Substitutions in a nanobody against a DUF4325 domain-containing protein

The target is a DUF4325 domain-containing protein from Bacteroidota, modelled with this sequence: MMRIEFSNIGKQLSTRVAGAAMRRQIIQGIEKNEKVVFDFSGVEIVSNSFADECFAKLMIHFDLPVVKEHTTFQNASPFIKTVIANSFKERL

The starting nanobody, numbered sequentially along its chain, is: QVQLVESGGALVQPGGSLRLSCAASGFTFGRSALRWYRQAPGKEREWVAGINGYRGITSYEDSVEGRFTISRDDARNTVYLQMNSLKPEDTAVYYCTKFGRDPVTGKLQSYWGQGTQVTVSS

Predicted complex (target, then binder):
């Protein structure tokens, strides 16, 4: 199991560079058949750019069922959940 | 069961172009994400490009963006990598790859082709 505490990046997750760096770690975890827990405790904002780069672009590497099977979102506000959900919808 | 077979690798001069093909079988192609990786001598495999199975949206490693184009032909179960403006640093074995659940064992695993050699040299 891999746990990612996004507050270690900051209160606001806003850049494509940070999103892409985190995506690379997530890819490694999923390829090892690990469950990846996304912990948003302490995170106030996730931008559309970060959500696309970090989460939605996982679908370029994996089929959507594989992403869903290996990822769990914890402590995300309704606003953060909506941003992330919309980022996936735009790539479906 | 799952098979990926690359072809099209060759020796070309700098500035040249090549198109790689990846023939795929043994899985539902139209919803599958597919990727190209490459491995230069003495280096680790690196991701080059990927294409998702839904809207066919693509993404590229920074050093190849603008020069390489990944595409898919669902009728032929084939993924392509068009490589333009080739440079010596593009010299590598190129692999077509997929990550997914094996239809026989049910286990998640990577599938890799045998690779096709691209050499860019004057």
């Amino acid at each position: 199991m891999m746990r990612i505490e996004f507050s270690n990046i900051g209160k606001q997750l806003s850049t494509r560079v940070a999103g892409a760096a985190m995506r690379r770690q997530i890819i490694q975890g999923i390829e090892k058949n690990e469950k990846v827990v996304f912990d948003f405790s302490g995170v106030e904002i996730v931008s559309n750019s970060f959500a696309d780069e970090c989460f939605a672009k996982l679908m370029i590497h994996f089929d959507l069922p594989v992403v869903k099977e290996h990822t769990t979102f914890q402590n995300a506000s309704p606003f953060i959940k909506t941003v992330i959900a919309n980022s996936f919808k735009e790539r479906l | 069961q799952v098979q990926l077979v690359e072809s099209g690798g060759a020796l070309v001069q700098p500035g040249g172009s090549l198109r790689l093909s990846c023939a795929a079988s043994g899985f539902t192609f139209g919803r599958s994400a597919l990727r190209w990786y490459r491995q230069a001598p003495g280096k680790e495999r690196e991701w080059v490009a990927g294409i998702n199975g839904y809207r066919g949206i693509t993404s590229y490693e920074d050093s190849v963006e603008g020069r390489f184009t990944i595409s898919r032909d669902d009728a032929r179960n084939t993924v392509y990598l068009q490589m333009n403006s080739l440079k010596p640093e593009d010299t590598a074995v190129y692999y077509c790859t997929k990550f997914g659940r094996d239809p026989v064992t049910g286990k998640l695993q990577s599938y890799w082709g045998q690779g096709t050699q691209v050499t860019v040299s004057s």

All structures and outcomes here are predictions from a structural model, plausible but not verified by experiment.

The first candidate, N52S in CDR2, scores far above the starting design. The asparagine lies against target I60 and hydrogen bonds to the backbone of target R91. Serine gives up that bond but touches both M59 and I60 on a target helix, while binder I57 gains contact with target K57 and I60. A smaller side chain probably lets the loop settle closer to this helix. The N52S design becomes the template, the best design so far, on which further substitutions are made.

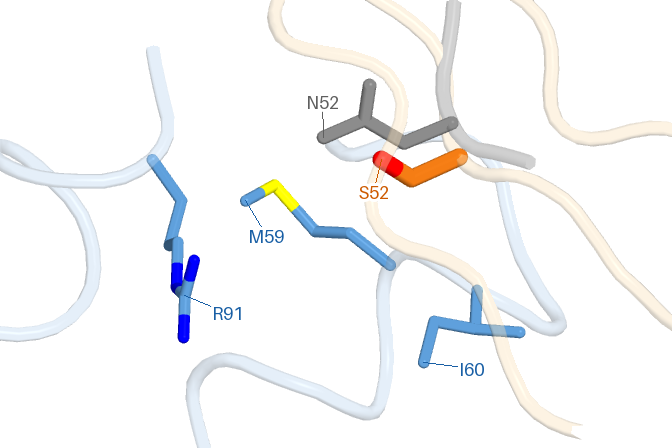
N52S beside target M59, I60 and R91, with the old side chain in gray, the new one in orange and target residues in blue. The close-ups each come from a single predicted structure, whose polar contacts are dashed; the discussion ignores those that don't recur across predictions.

S32D/F99H is strongly disfavored by the calculation. In the template, binder S32 grazes target D63, and binder F99 in CDR3 rests on target E31 and F62. The candidate cannot be placed reliably on the target. Charge repulsion near D63 and a more polar ring at position 99 are both possible causes.

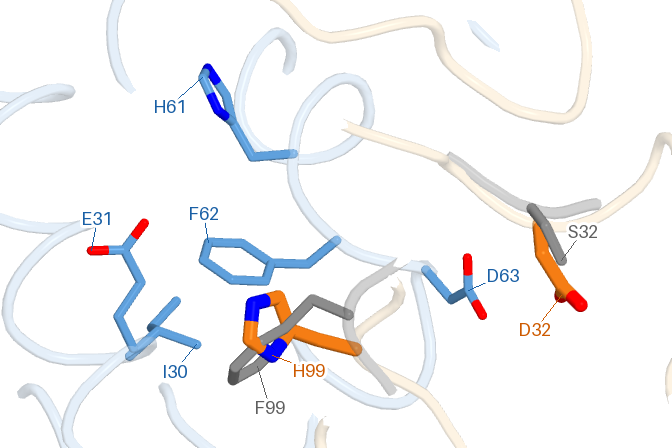
S32D/F99H with target I30, E31, H61, F62 and D63.

I51L in CDR2 scores far below the template. Either side chain only skims target I60. Nearby, binder R55 loses its hydrogen bond to the backbone of target E90 and binder I57 leaves target K57, although other contacts form. These shifts do not readily explain so large a drop; isoleucine may help hold the loop in shape.

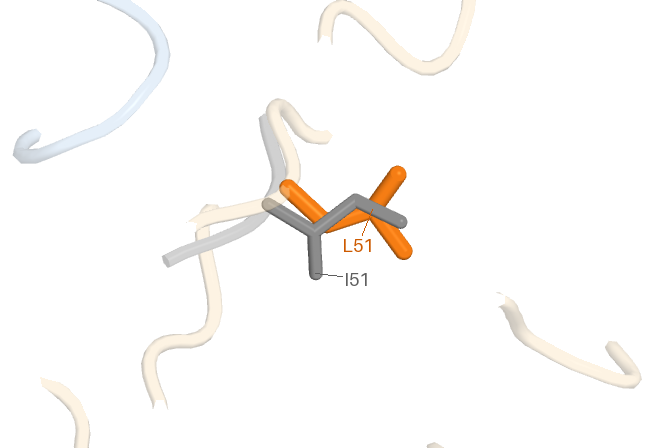
I51L, with no target residue near enough to be shown.

The calculation disfavors T58F, also in CDR2. Like threonine, the phenylalanine hardly reaches target I60. Binder R35 and Y54 gain contacts, but binder S52 parts from target I60, and the bond from binder R55 to target E90 is lost. The ring seems to disturb its neighbors without finding a surface of its own.

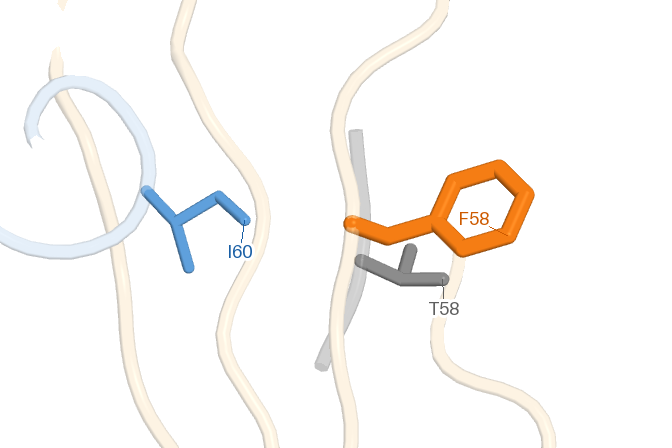
T58F next to target I60.

R55L scores below the template. This CDR2 arginine lies along target R91 and L92 and hydrogen bonds to the backbone of target E90 and L92, at the end of the chain. Leucine keeps the packing, but its side chain cannot donate hydrogen bonds, which may account for the loss on this template.

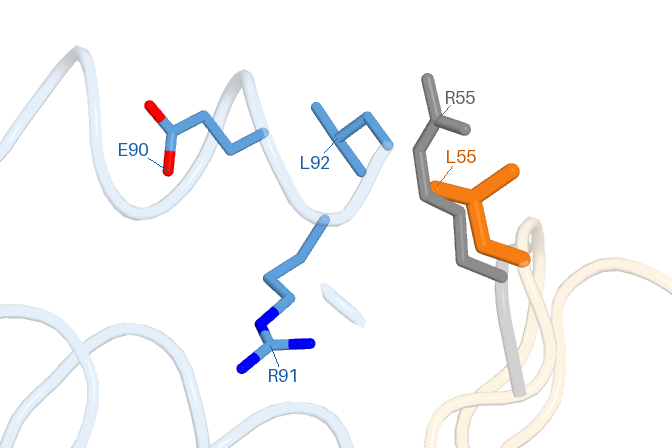
R55L with target E90, R91 and L92.

S32D/S52R falls far below the template. It replaces the binder serine at the edge of target D63 and the one seated on target M59 and I60, and no dependable binding mode is predicted. An acid near another acid or a bulky residue against the helix could each be responsible.

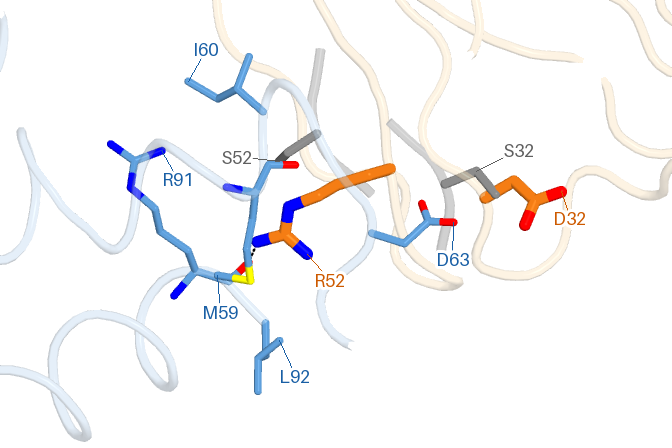
S32D/S52R with target M59, I60, D63, R91 and L92.

L108Y in CDR3 is favored by the calculation. Leucine touches target N33, V66 and H70. Tyrosine covers V66, E69 and H70 on a target helix, hydrogen bonds to E69 and makes a backbone hydrogen bond with N33. Binder R101 loses its salt bridge to target E69, while binder F99 gains target V66 and binder R35 gains a bond to target H61. A ring with a polar tip appears well matched to this partly hydrophobic, partly charged surface. The template is now N52S/L108Y.

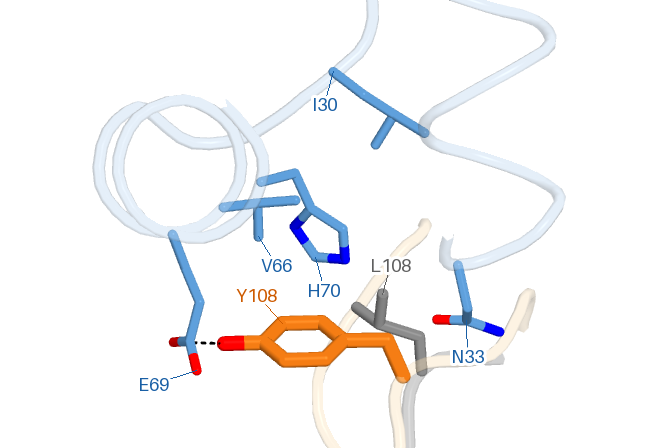
L108Y among target I30, N33, V66, E69 and H70.

S59R in CDR2 scores far below the new template. Both residues touch target I60, but arginine also runs up against target R23, and the bond from binder R35 to target H61 disappears. Repulsion between the adjacent positive charges is the likely penalty.

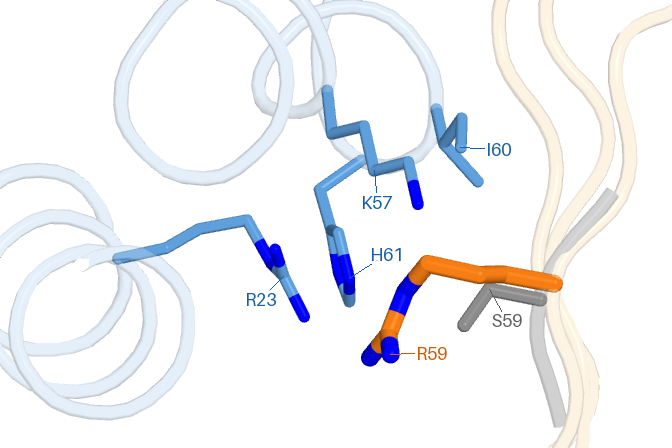
S59R with target R23, K57, I60 and H61.

The calculation strongly disfavors F99L/Y108V. Binder F99 spans target I30, E31, F62 and V66, whereas leucine reaches only F62. Valine at 108 retains target V66 and H70 but loses the hydrogen bonds with target N33 and E69. CDR3 thus covers less of the target, though the cost cannot be divided between the substitutions.

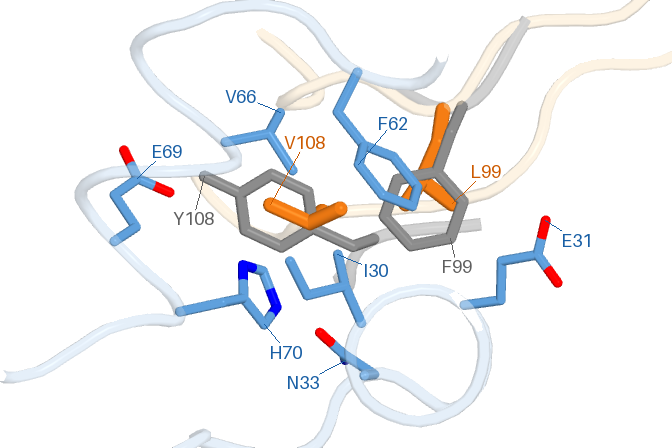
F99L/Y108V with target I30, E31, N33, F62, V66, E69 and H70.

F99M, made alone, scores far below the template. Methionine reaches every target residue that phenylalanine does and adds N33, so coverage alone does not explain the result. Elsewhere, binder R35, S52 and R55 each shed an interaction. The site around target F62 may need the flat, rigid shape of an aromatic ring, which a flexible chain cannot supply.

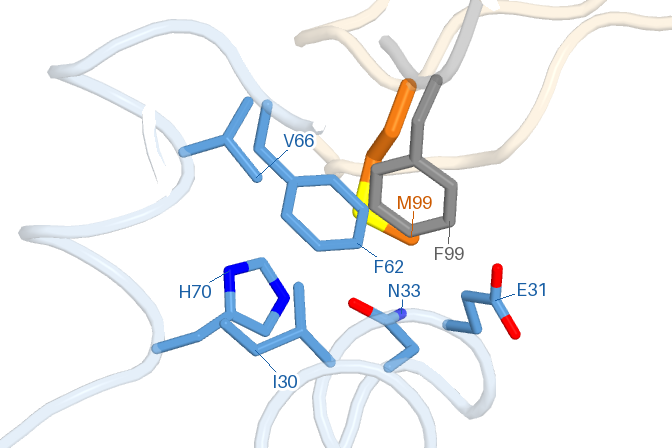
F99M surrounded by target I30, E31, N33, F62, V66 and H70.

S52R by itself is strongly disfavored. Arginine keeps serine's contacts with target M59 and I60 and adds a hydrogen bond to the backbone of target R91. However, binder A33 and R35 lose interactions with target H61, and binder R55 loses its bond to target E90. Asparagine also bonds to R91 and also scores far below serine, suggesting that small size matters more here than that bond.

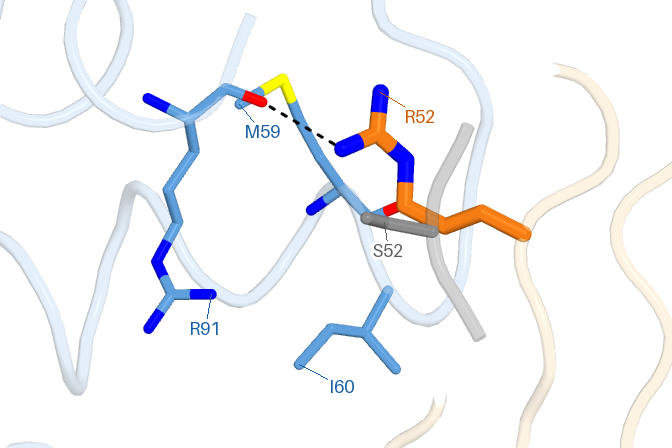
S52R beside target M59, I60 and R91.

K98H in CDR3 comes in below the template. Lysine forms a salt bridge with target D63, which the shorter, mostly neutral histidine scarcely reaches. Binder S32 picks up a hydrogen bond to D63, but this apparently does not replace the charge pair.

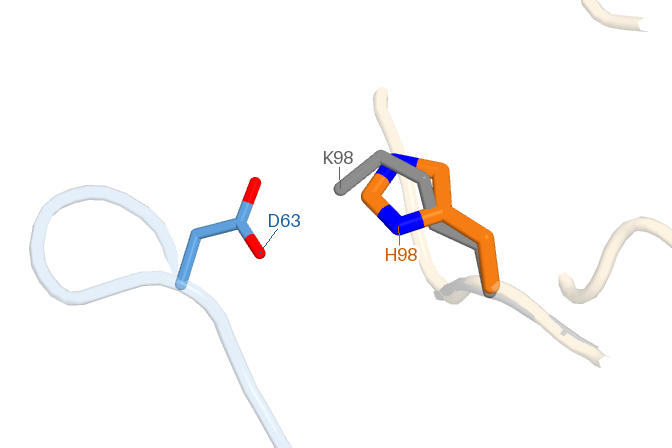
K98H near target D63.

I57D/Q109R scores above the template. In CDR2, isoleucine touches target I60 and R91; aspartate stays against I60 and forms a salt bridge with R91. Binder Y54 also gains contact with target M59 and L64 and a hydrogen bond to the L64 backbone, while binder S52 leaves M59. Neither residue at 109 has a persistent target contact. The new charge pair is therefore the more plausible cause, though neither substitution is tested alone. Both are carried forward, making the template N52S/I57D/L108Y/Q109R.

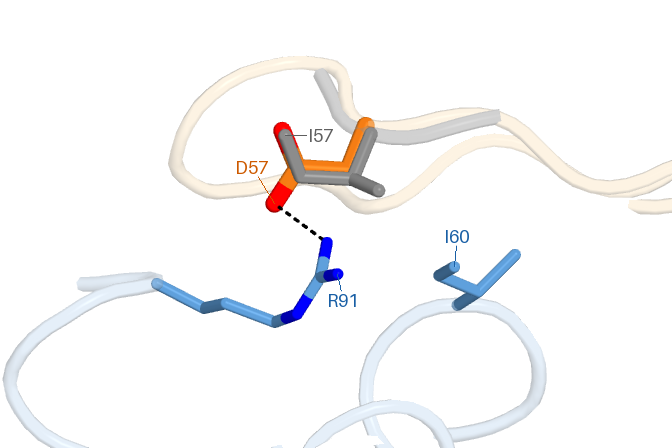
I57D with target I60 and R91.

G50R in CDR2 is heavily disfavored by the calculation. Glycine makes only marginal contact with target I60, whereas arginine forms a salt bridge with target E31 and a hydrogen bond to target H61. Those partners are already engaged, however: binder R35 and W47 lose their packing against H61, and binder Y37 loses its bond to E31. Glycine probably leaves the room these neighbors need.

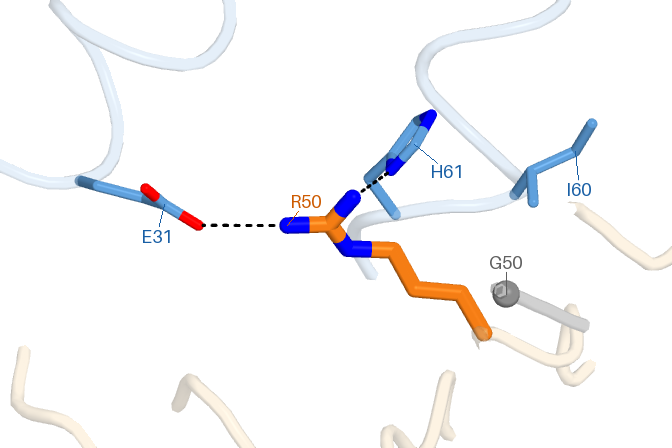
G50R with target E31, I60 and H61.

R35H/D57Y scores below the template. In CDR1, histidine stays against target H61 and bonds to the backbone of target I60 and H61, but lacks arginine's salt bridge to target E31. Tyrosine at 57 touches target I60 and R91 without aspartate's charge pairing. Binder Y37 and Y54 also lose hydrogen bonds. Either missing salt bridge could contribute to the decline.

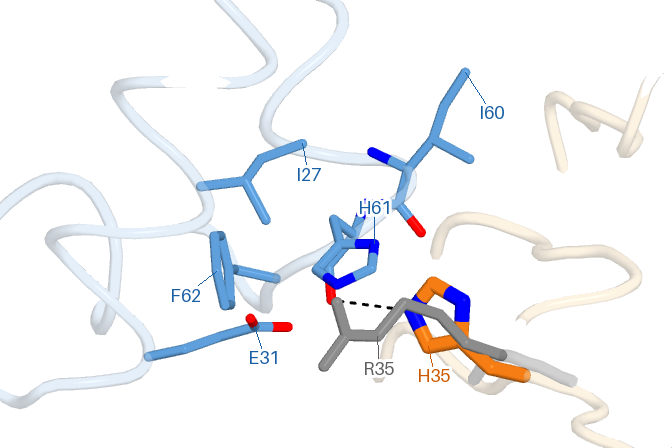
R35H with target I27, E31, I60, H61 and F62.

The calculation places D57E/K98L far below the template. Glutamate preserves the salt bridge to target R91 but leaves target I60, and leucine at 98 abandons target D63 altogether. Losing the D63 salt bridge is a likely cost, in line with K98H, although the longer acid may add to it.

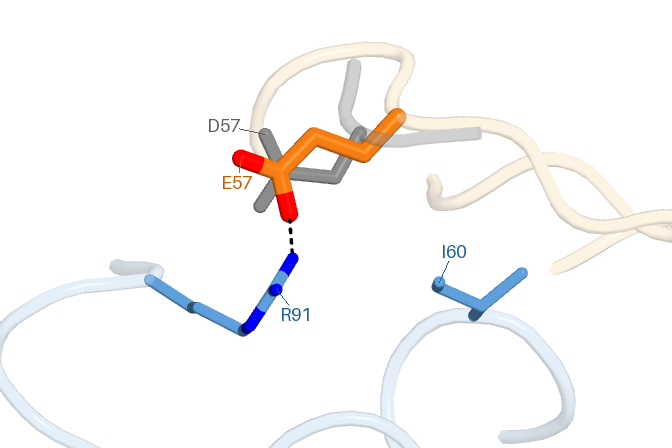
D57E beside target I60 and R91.

Y108L, which restores the starting residue, is disfavored. Leucine touches target N33 and H70 but gives up tyrosine's hydrogen bonds and its packing against target V66 and E69. The salt bridge from binder R101 to target E69 returns, evidently without compensating. The preference for tyrosine over leucine thus holds in both backgrounds.

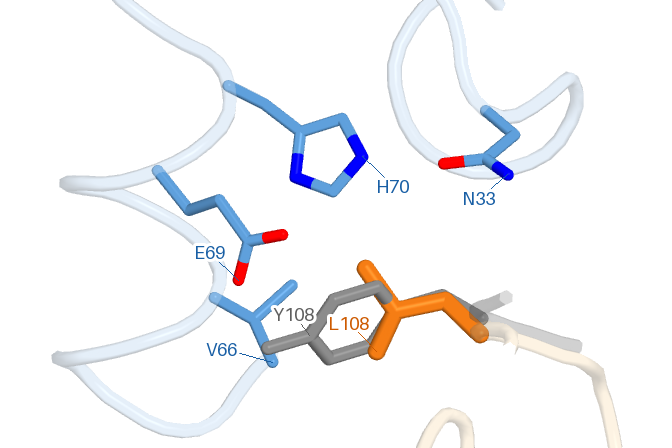
Y108L with target N33, V66, E69 and H70.

D57E/F99R scores far below the template. Here glutamate retains both the contact with target I60 and the salt bridge to target R91. Arginine at 99 remains on target F62 and V66 but trades packing against target I30 and E31 for hydrogen bonds to target N33, H70 and the I30 backbone. Binder Y108 loses its own hydrogen bonds. A charge in this largely hydrophobic site is the likelier problem, though the pair does not isolate it.

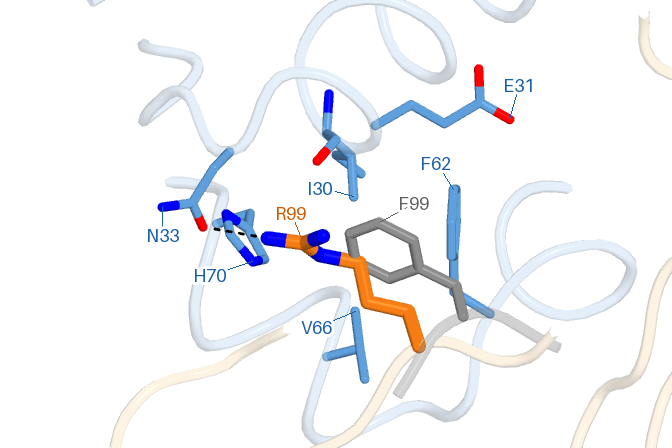
F99R among target I30, E31, N33, F62, V66 and H70.

R55L, repeated on the current template, scores about level with it. As before, leucine stays against target R91 and L92 and loses the bonds to the backbone of target E90 and L92, so its own contacts do not explain the different outcome. Possibly the added interactions of binder D57 and Y54 now secure CDR2 well enough without those bonds.

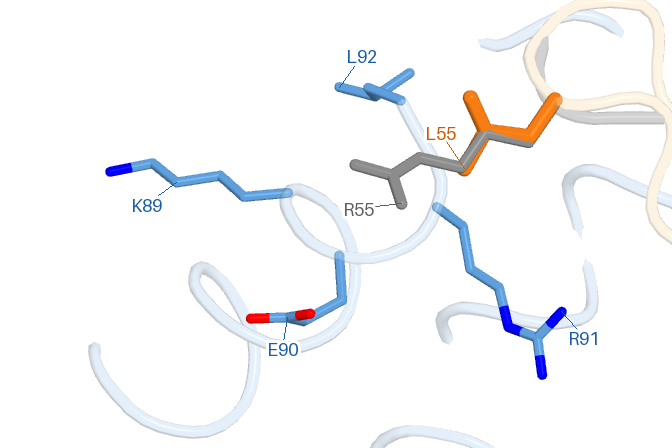
R55L with target K89, E90, R91 and L92.

The best design overall is N52S/I57D/L108Y/Q109R, which scores far above the start and has a confidently predicted interface. Its sequence is: QVQLVESGGALVQPGGSLRLSCAASGFTFGRSALRWYRQAPGKEREWVAGISGYRGDTSYEDSVEGRFTISRDDARNTVYLQMNSLKPEDTAVYYCTKFGRDPVTGKYRSYWGQGTQVTVSS

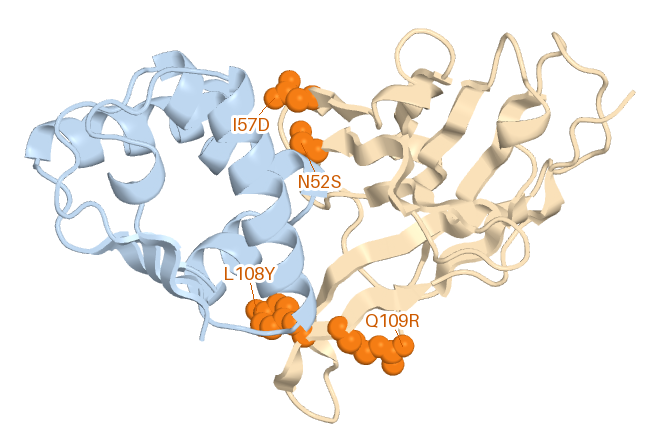
The whole final complex, with the target in pale blue, the binder in pale orange and side chains that differ from the start as orange spheres.

Against this target, the predictions favor a binder with aromatic residues in CDR3: phenylalanine at 99 on target I30, E31, F62 and V66, and tyrosine at 108 to combine packing with a hydrogen bond to target E69. They favor compact residues where CDR2 meets target M59, I60 and H61, namely G50, S52 and S59, leaving space for binder Y37, W47 and Y54 to make their contacts. Complementary charges complete the interface, with binder K98 facing target D63, binder R35 facing target E31 and binder D57 facing target R91, although the evidence for R35 and D57 comes only from paired substitutions. Binder R55 matters in one background and is replaceable by leucine in another.

The predictions disfavor arginine at binder positions 50, 52 and 59, removal of the ring at 99 or the charge at 98, and the substitutions I51L and T58F, even though those positions hardly meet the target. A new hydrogen bond or salt bridge appears to help only when the side chain that makes it also fits among its neighbors.